Side-chain changes in a minibinder against a PIN family toxin

The site posed a mixed chemical problem: hydrophobic side chains on the target's helices lay alongside charged and polar groups, which are costly to bury without partners. The target was a putative toxin-antitoxin system toxin component of the PIN family, from Candidatus Altarchaeota, and the binder was an 87-residue helical protein. Every structure and binding outcome described here came from computation, not experiment.

Target sequence: MVTVVVDTNLFIAGRFNTQSSSNKILDWVVEGTVSAVYSPQIKDENLFILQKVNPPRDFVDKIFKYYNCPHNTLVRPKKRTSACQDKSDNRYLEAAVEGGADYVISNDHHLLDIGEYCGVKILRPGEFTRKIQRKVVVE

Starting binder: MSKKKKRKEEIKRYAHEIRILIRWIYGFLAENPGLNSEYRKELKKQIKKLKKLLDNIGDIDPKELDKEIDKVFKKIIDVMEKFEKNQ

Backbone model:
Amino acid sequence: MVTVVVDTNLFIAGRFNTQSSSNKILDWVVEGTVSAVYSPQIKDENLFILQKVNPPRDFVDKIFKYYNCPHNTLVRPKKRTSACQDKSDNRYLEAAVEGGADYVISNDHHLLDIGEYCGVKILRPGEFTRKIQRKVVVE
Amino acid sequence: MSKKKKRKEEIKRYAHEIRILIRWIYGFLAENPGLNSEYRKELKKQIKKLKKLLDNIGDIDPKELDKEIDKVFKKIIDVMEKFEKNQ
């Protein structure tokens, strides 16, 4: 099963546009098509955002399911990195390595400019959805 | 914790909030390339305001900084909600 770390900015895009690749990815995680890895820091940030954007009930329910899916993994990374110039972004790489994720999905150019870190590839949401849709069709 | 250290932590917290808001806007713009030009212009204007706040963060009174961040946040949400309604 493909395993990802989801950047916080996907939650905002998904909250305000149900047709976005970001929302599709969130749906795939909840549905079990894709597994997610996150740390307590990533989770806390995402829940803070959810509180701030007055989401509709169905989006709240989706994010609640996201954090209660048995195929998703909470990790507490032990190893730190300074690979990203923006220190706040290193948490996504740290979680991805600790959790054995295949991808970090993000619209943040600081992460995207890295391209790949310790075998973890960094993709935009649209790039990821196209890759997974091709894989699902073949299989 | 000393008064100087408590103020340093407060500034760090506001800087984190500002960076989160900037990332929200960039993510939203990236996912919505067909966004109405007036909405796009307004969101880019808010990015510029947030970047200016961040550049001057140590020189701004914390109460005024909090107020300015709240104004920007409300404007961002207003634009994004209007976009959502017109989907």

All changes were made in the binder. Each trial was compared with the baseline, the best design up to that point.

The first trial, Gln87Leu, replaced a terminal residue that only grazed target Asn17. Following the change, the target was predicted to be bound about as well as by the baseline. Leucine rested against Asn17, apparently too peripheral a contact to matter, and the change was not kept.

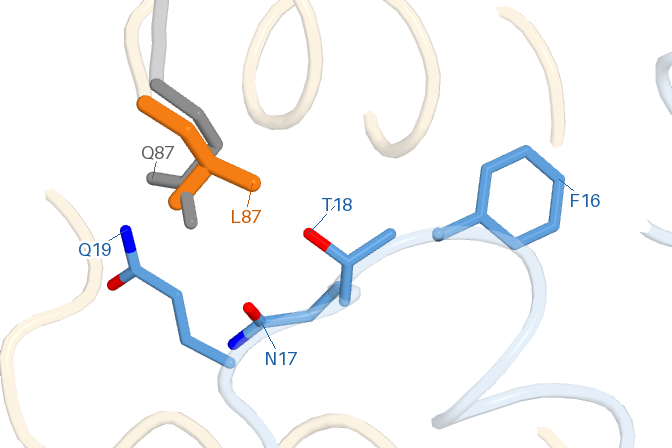
Gln87Leu near target Phe16 and Asn17, with the old side chain gray, the new one orange and target residues blue. Only one of the repeated predictions is pictured each time, with dashes for its possible hydrogen bonds; some don't hold up in repeat predictions, and the text doesn't count them.

Arg23Trp/Gly27Asn altered the first helix. Arg23 had formed salt bridges with target Asp7, Asp89 and Asp108 and a hydrogen bond with target Tyr92, while Gly27 lay lightly against target Asn9, Ala13 and Asn107. The binder showed a large predicted loss in affinity, and no reliable complex emerged. Removing a positive charge from an acidic cluster was a plausible cause, but crowding at position 27 could also have contributed.

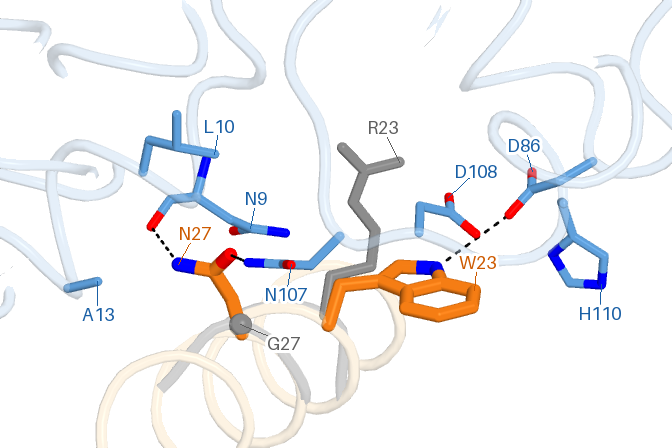
Arg23Trp/Gly27Asn among target Asn9, Ala13, Asn107 and Asp108.

Tyr14Leu changed a first-helix residue with no persistent target contact. Relative to the baseline, the variant was expected to bind about the same. Leucine also stayed clear of the target, and tyrosine was retained.

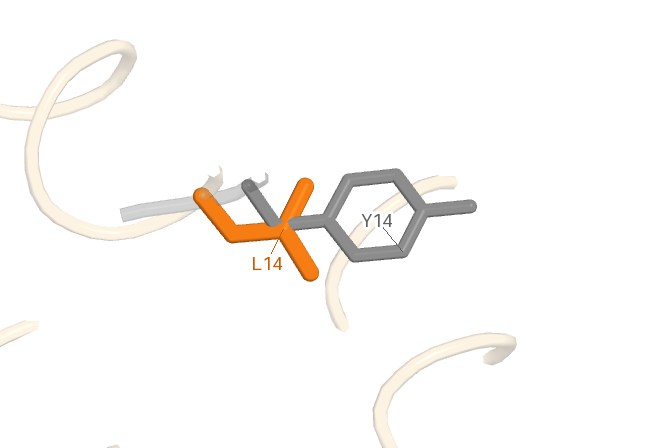
Tyr14Leu, with no target residue near enough to be drawn.

Glu81Asp shortened a third-helix side chain that brushed target Arg15 and Phe16. The computed affinity was far lower, and the binder could not be placed with confidence. Such faint contacts did not explain the loss, although aspartate generally suits helices less well than glutamate.

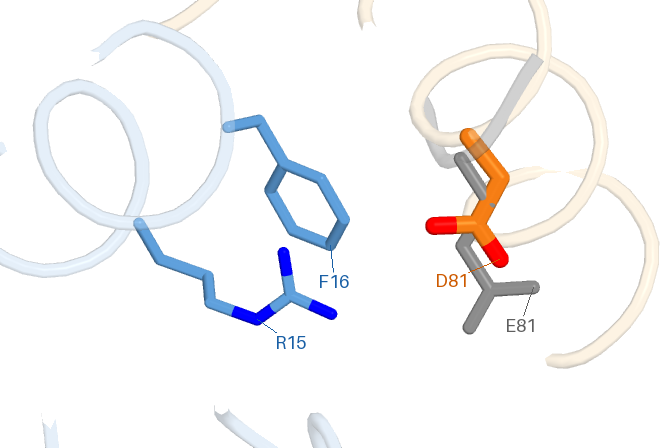
Glu81Asp beside target Arg15 and Phe16.

Gly27Gln added a side chain where the first helix skimmed target Asn9, Ala13 and Asn107. The variant's affinity was estimated to be far below the baseline's, with no dependable binding arrangement. Glycine probably permitted a close approach that a side chain obstructed.

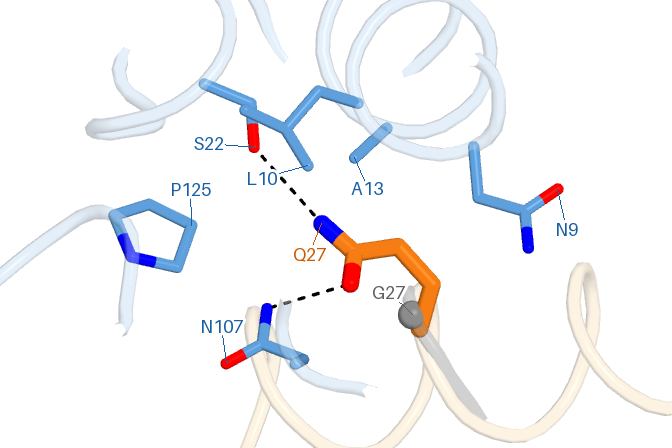
Gly27Gln facing target Asn9, Ala13 and Asn107.

Trp24Ser removed a first-helix indole that had lain against target Ile12, Ile49 and Val53. Following the change, the target was predicted to be bound better, and this design became the baseline. Serine retained only Ile12, but binder Glu17 now reached target Phe48 and binder Phe73 reached target Val53. The bulky ring may have kept neighboring residues from settling onto the surface.

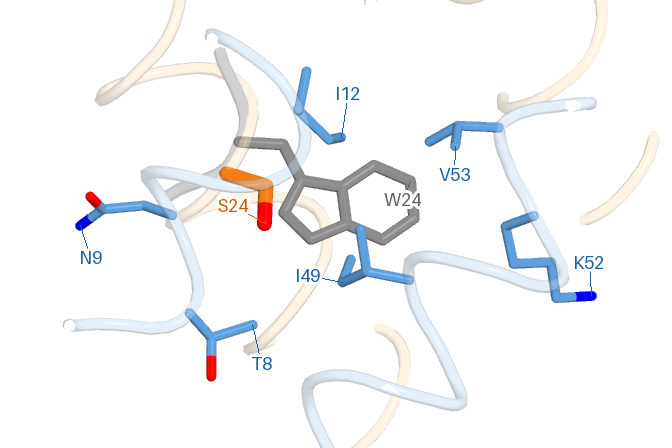
Trp24Ser near target Ile12, Ile49 and Val53.

Glu31Ser/Asn32Tyr came next. Glu31 had contacted target Ala13 and Pro125 and hydrogen-bonded to target Asn107 and to both the side chain and backbone of target Ser22. Asn32, in the following loop, had hydrogen-bonded to target Asn17. The modelled binder showed a large loss in affinity. Tyrosine preserved the bond to Asn17, whereas serine scarcely reached glutamate's former partners. This suggested that the lost hydrogen bonds mattered, though the changes were not separated.

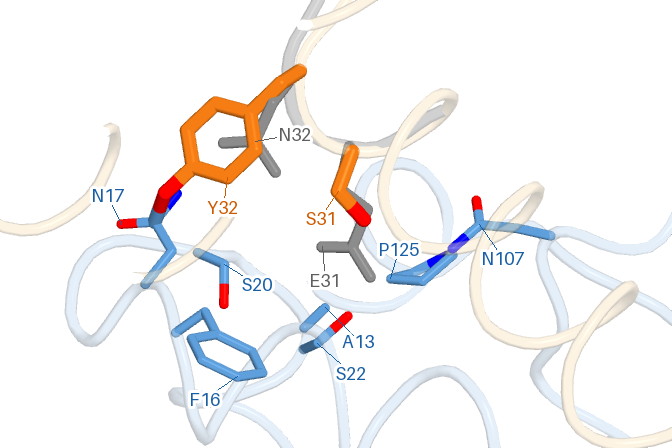
Glu31Ser/Asn32Tyr near target Asn17, Ser22 and Asn107.

Phe73Trp/Ile77Leu altered the third helix, where Phe73 had touched target Lys52 and Val53, and Ile77 had touched target Phe16 and Val53. Relative to the baseline, the pair was expected to bind better, and both were carried forward. Tryptophan contacted target Ile12 and Lys52 and hydrogen-bonded to the Lys52 backbone, which phenylalanine's ring cannot do, while leucine added a Lys52 contact. Binder Glu81 gained a hydrogen bond to target Asn54, and binder Glu84 met target Phe16. Neither change could be credited alone.

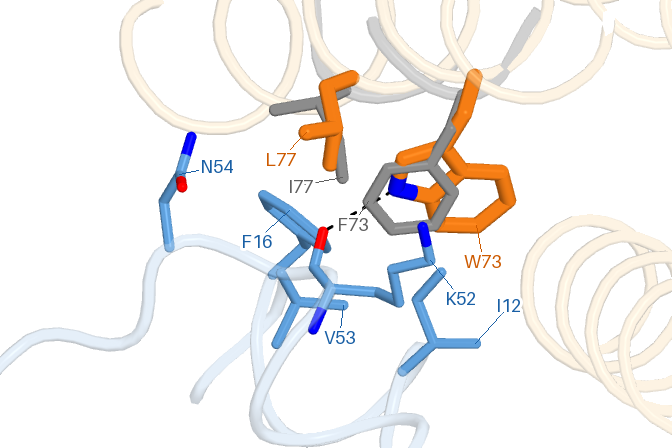
Phe73Trp/Ile77Leu against target Ile12, Phe16, Lys52 and Val53.

Gln87Leu was tried on this baseline, in which the glutamine hydrogen-bonded to target Asn17. The computed affinity was essentially unchanged. Leucine traded the bond for simple contact with Asn17, seemingly an even exchange, and glutamine stayed.

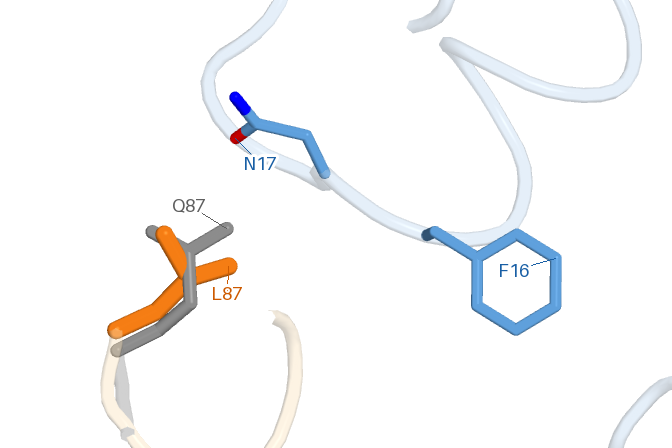
Gln87Leu next to target Phe16 and Asn17.

Ser24Leu enlarged the residue that rested on target Ile12. The variant's affinity was estimated to be lower than the baseline's. Leucine reached target Asn9, Ile12 and Ile49, but binder His16 lost target Glu45, binder Leu21 lost target Phe48, and binder Asp70 lost a salt bridge to target Lys52. As with tryptophan, bulk here seemed to cost contacts elsewhere.

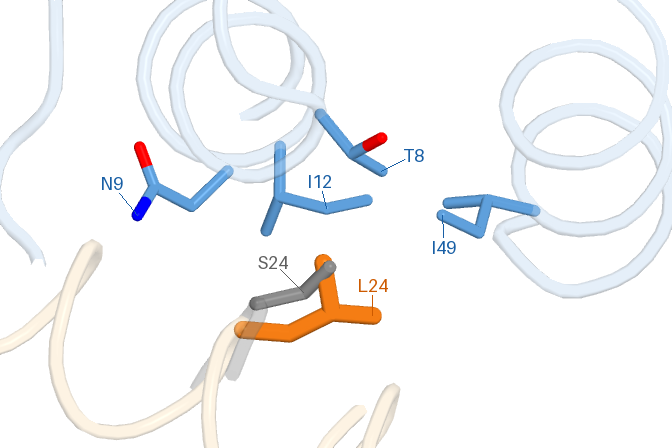
Ser24Leu near target Asn9, Ile12 and Ile49.

Gly27Tyr put an aromatic ring at the position that lightly touched target Asn9, Ala13 and Asn107. Following the change, the target was predicted to be bound less well. Tyrosine contacted those residues and target Asp7, Leu10 and Ser106, while binder His16 left target Glu45. The ring found a place, but probably by displacing the helix and covering polar groups.

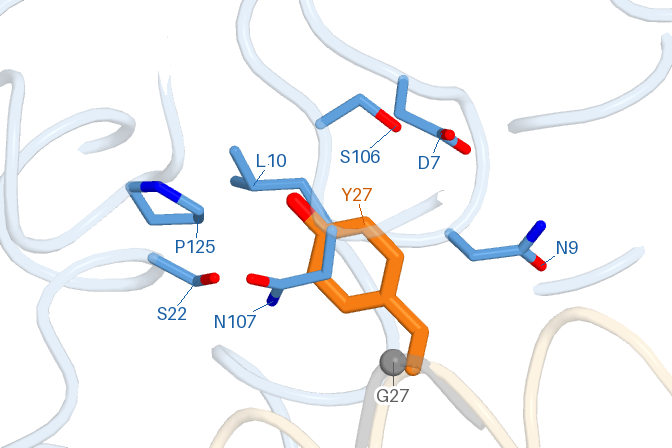
Gly27Tyr among target Asp7, Asn9, Leu10, Ser106 and Asn107.

Met80Phe replaced a third-helix residue lying on target Ile12 and Phe16. The modelled binder showed parity in affinity with the baseline. Phenylalanine kept both contacts, and binder Phe28 shifted from target Phe16 to Ile12. The patch apparently accepted a ring without benefit, so the change was set aside.

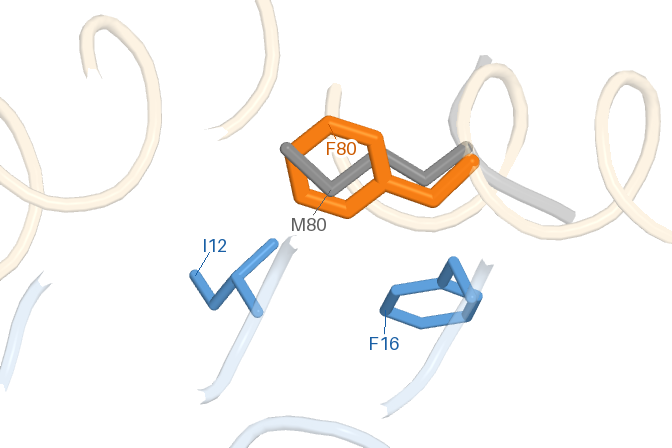
Met80Phe against target Ile12 and Phe16.

Glu31Ile replaced the carboxylate that hydrogen-bonded to target Ser22 and Asn107. Relative to the baseline, the variant was expected to bind worse. Isoleucine touched target Ala13 and Asn107 but could not form those bonds, and binder Asn32 lost its bond to target Asn17. New hydrophobic contacts elsewhere apparently did not compensate.

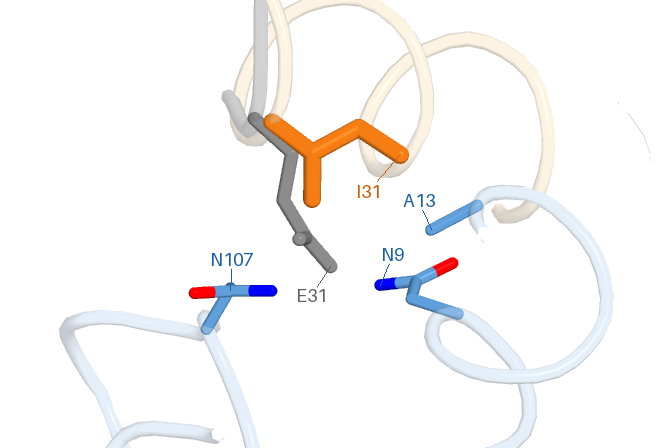
Glu31Ile near target Asn9, Ala13 and Asn107, with the old binder superimposed on the new pose.

Glu17Trp/Gly27Tyr changed a first-helix glutamate resting on target Phe48 and the glycine near target Asn9, Ala13 and Asn107. The computed affinity was far lower. Tryptophan kept Phe48, and tyrosine made broad contact, including a hydrogen bond to target Asp7. However, binder Ile20 and Leu21 lost Phe48, and binder His16 lost target Glu45. Because Gly27Tyr alone had cost less, tryptophan probably added to the damage, perhaps by crowding its neighbors off Phe48.

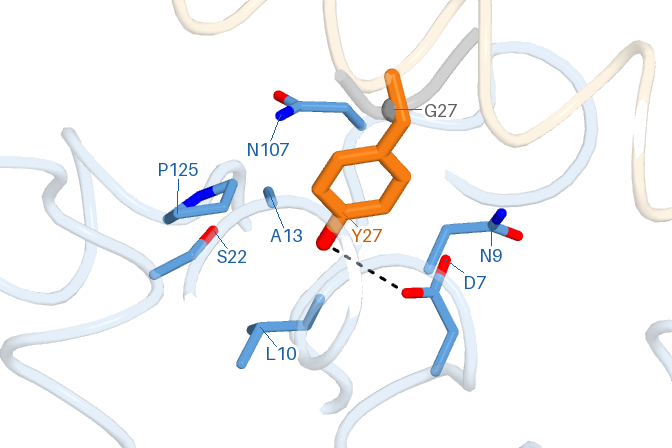
Gly27Tyr in the double variant, near target Asp7, Asn9, Asn107 and Pro125.

Glu17Gln neutralized the side chain lying on target Phe48. The variant's affinity was estimated to be close to the baseline's. Glutamine kept the contact, suggesting that the charge mattered little, and it was not adopted.

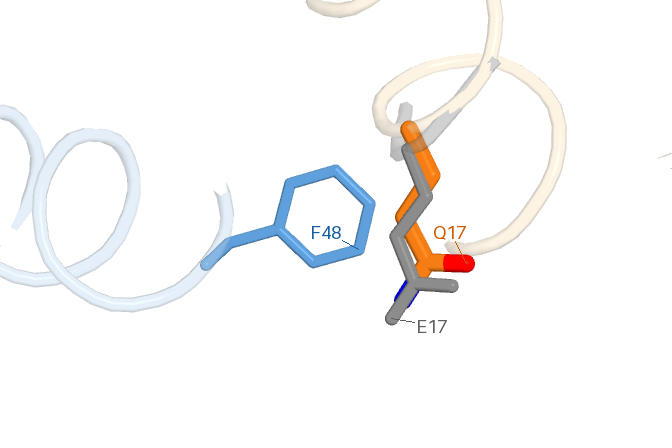
Glu17Gln beside target Phe48.

Met80Leu placed a branched side chain where methionine touched target Ile12 and Phe16. Following the change, the target was predicted to be bound better, and the baseline was updated. Leucine kept both partners, binder Leu21 gained target Lys52, and binder Ile25 gained target Ile12. Binder Phe28 moved from Phe16 to Ile12, but it had also done so with Met80Phe. Leucine's compact shape may have allowed closer packing than either methionine or phenylalanine.

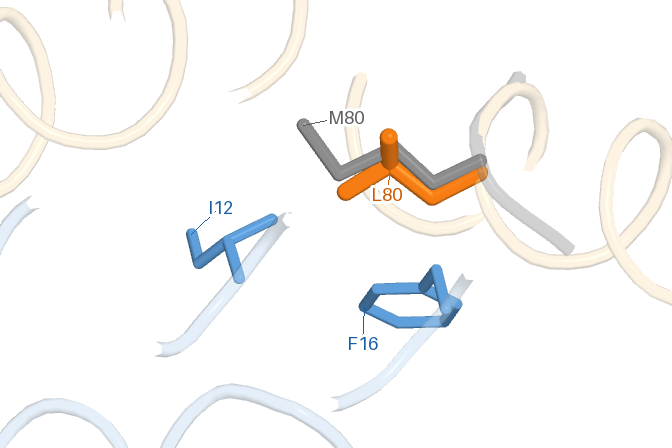
Met80Leu against target Ile12 and Phe16.

Phe83Glu/Glu84Leu altered the end of the third helix. Phe83 had lain on target Asn17, while Glu84 had touched target Phe16 and formed a salt bridge with target Arg15. The binder showed a large predicted loss in affinity. The new glutamate found no steady partner, and leucine kept only Phe16. Binder Leu77, Leu80 and Glu81 also lost contacts, suggesting that the helix had loosened, though either change could have been responsible.

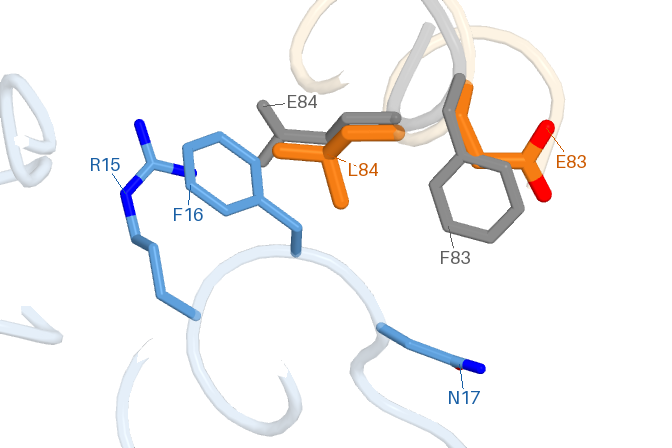
Phe83Glu/Glu84Leu near target Arg15, Phe16 and Asn17.

Ala30Leu enlarged a first-helix residue touching target Asn107. Relative to the baseline, the variant was expected to bind about equally. Leucine found no additional partner, binder Leu21 lost target Lys52, and alanine was retained.

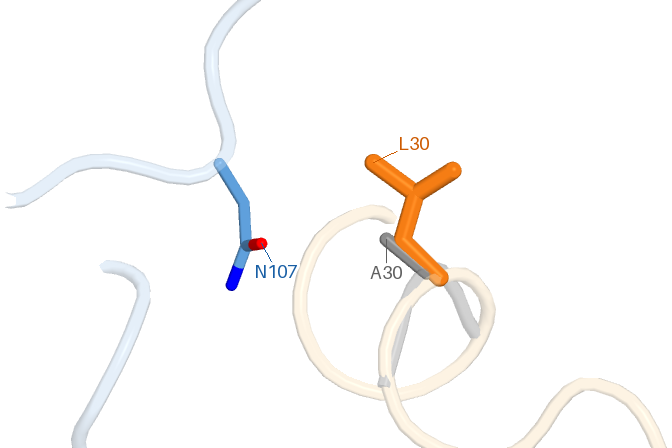
Ala30Leu beside target Asn107.

Glu31Tyr replaced the glutamate bonded to target Ser22 and Asn107. The computed affinity was lower. Tyrosine made wide contact and hydrogen-bonded to target Asp7 and the Asn107 backbone, but abandoned Ser22. Binder Arg23 exchanged its salt bridge with Asp7 for one with target Glu45 and approached the like-charged target Arg91. Every replacement at position 31 had lost the Ser22 bonds, making them a likely common factor.

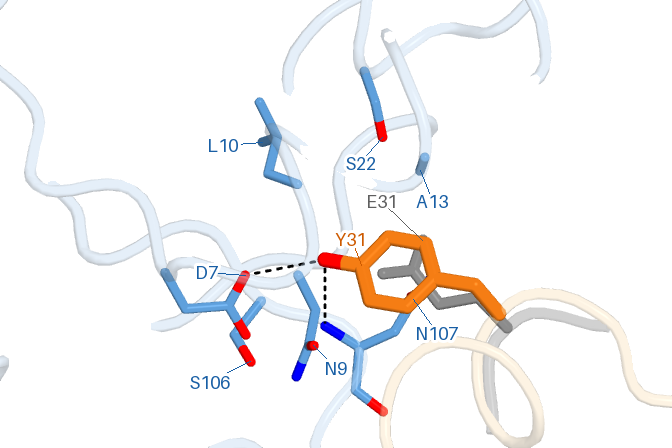
Glu31Tyr among target Asp7, Asn9, Ser22 and Asn107, with the old binder superimposed on the new pose.

The best design was therefore Trp24Ser/Phe73Trp/Ile77Leu/Met80Leu. It had a confidently modelled interface and was predicted to bind far better than the starting binder.

Final binder: MSKKKKRKEEIKRYAHEIRILIRSIYGFLAENPGLNSEYRKELKKQIKKLKKLLDNIGDIDPKELDKEIDKVWKKILDVLEKFEKNQ

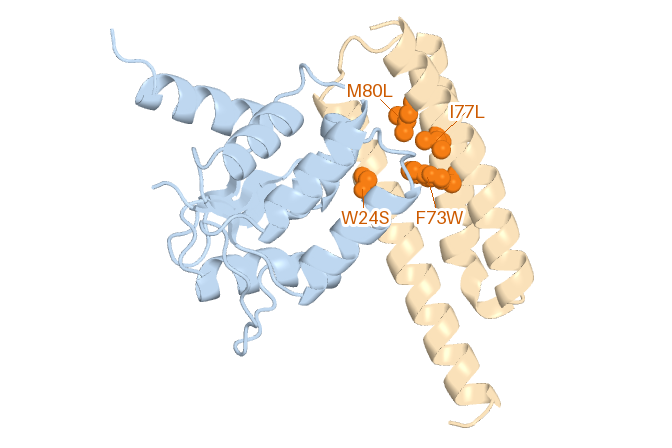
The final complex, with the target pale blue, the binder pale orange and side chains that differ from the start as orange spheres.

Overall, the predictions favored a binder that matched the target's polar groups and fitted closely over its hydrophobic ones. On the first helix, this meant Glu31 bonded to target Ser22 and Asn107, glycine at 27 and a small residue at 24, letting Ile20, Leu21, Ile25 and Phe28 cover the surface around target Ile12, Phe48 and Ile49. Arg23 consistently served the target's acidic cluster, though it was never changed alone. On the third helix, the predictions favored Trp73 together with Leu77, and leucine at 80, over target Ile12, Phe16, Lys52 and Val53. They also favored retaining Glu81 and the Phe83 and Glu84 pair, the latter residue opposite target Arg15. Leucine at 14, 30 or 87 offered no predicted gain. The changes to avoid were bulk at 24 or 27, probably also at 17, and loss of the carboxylate at 31, even when the replacement touched more of the target.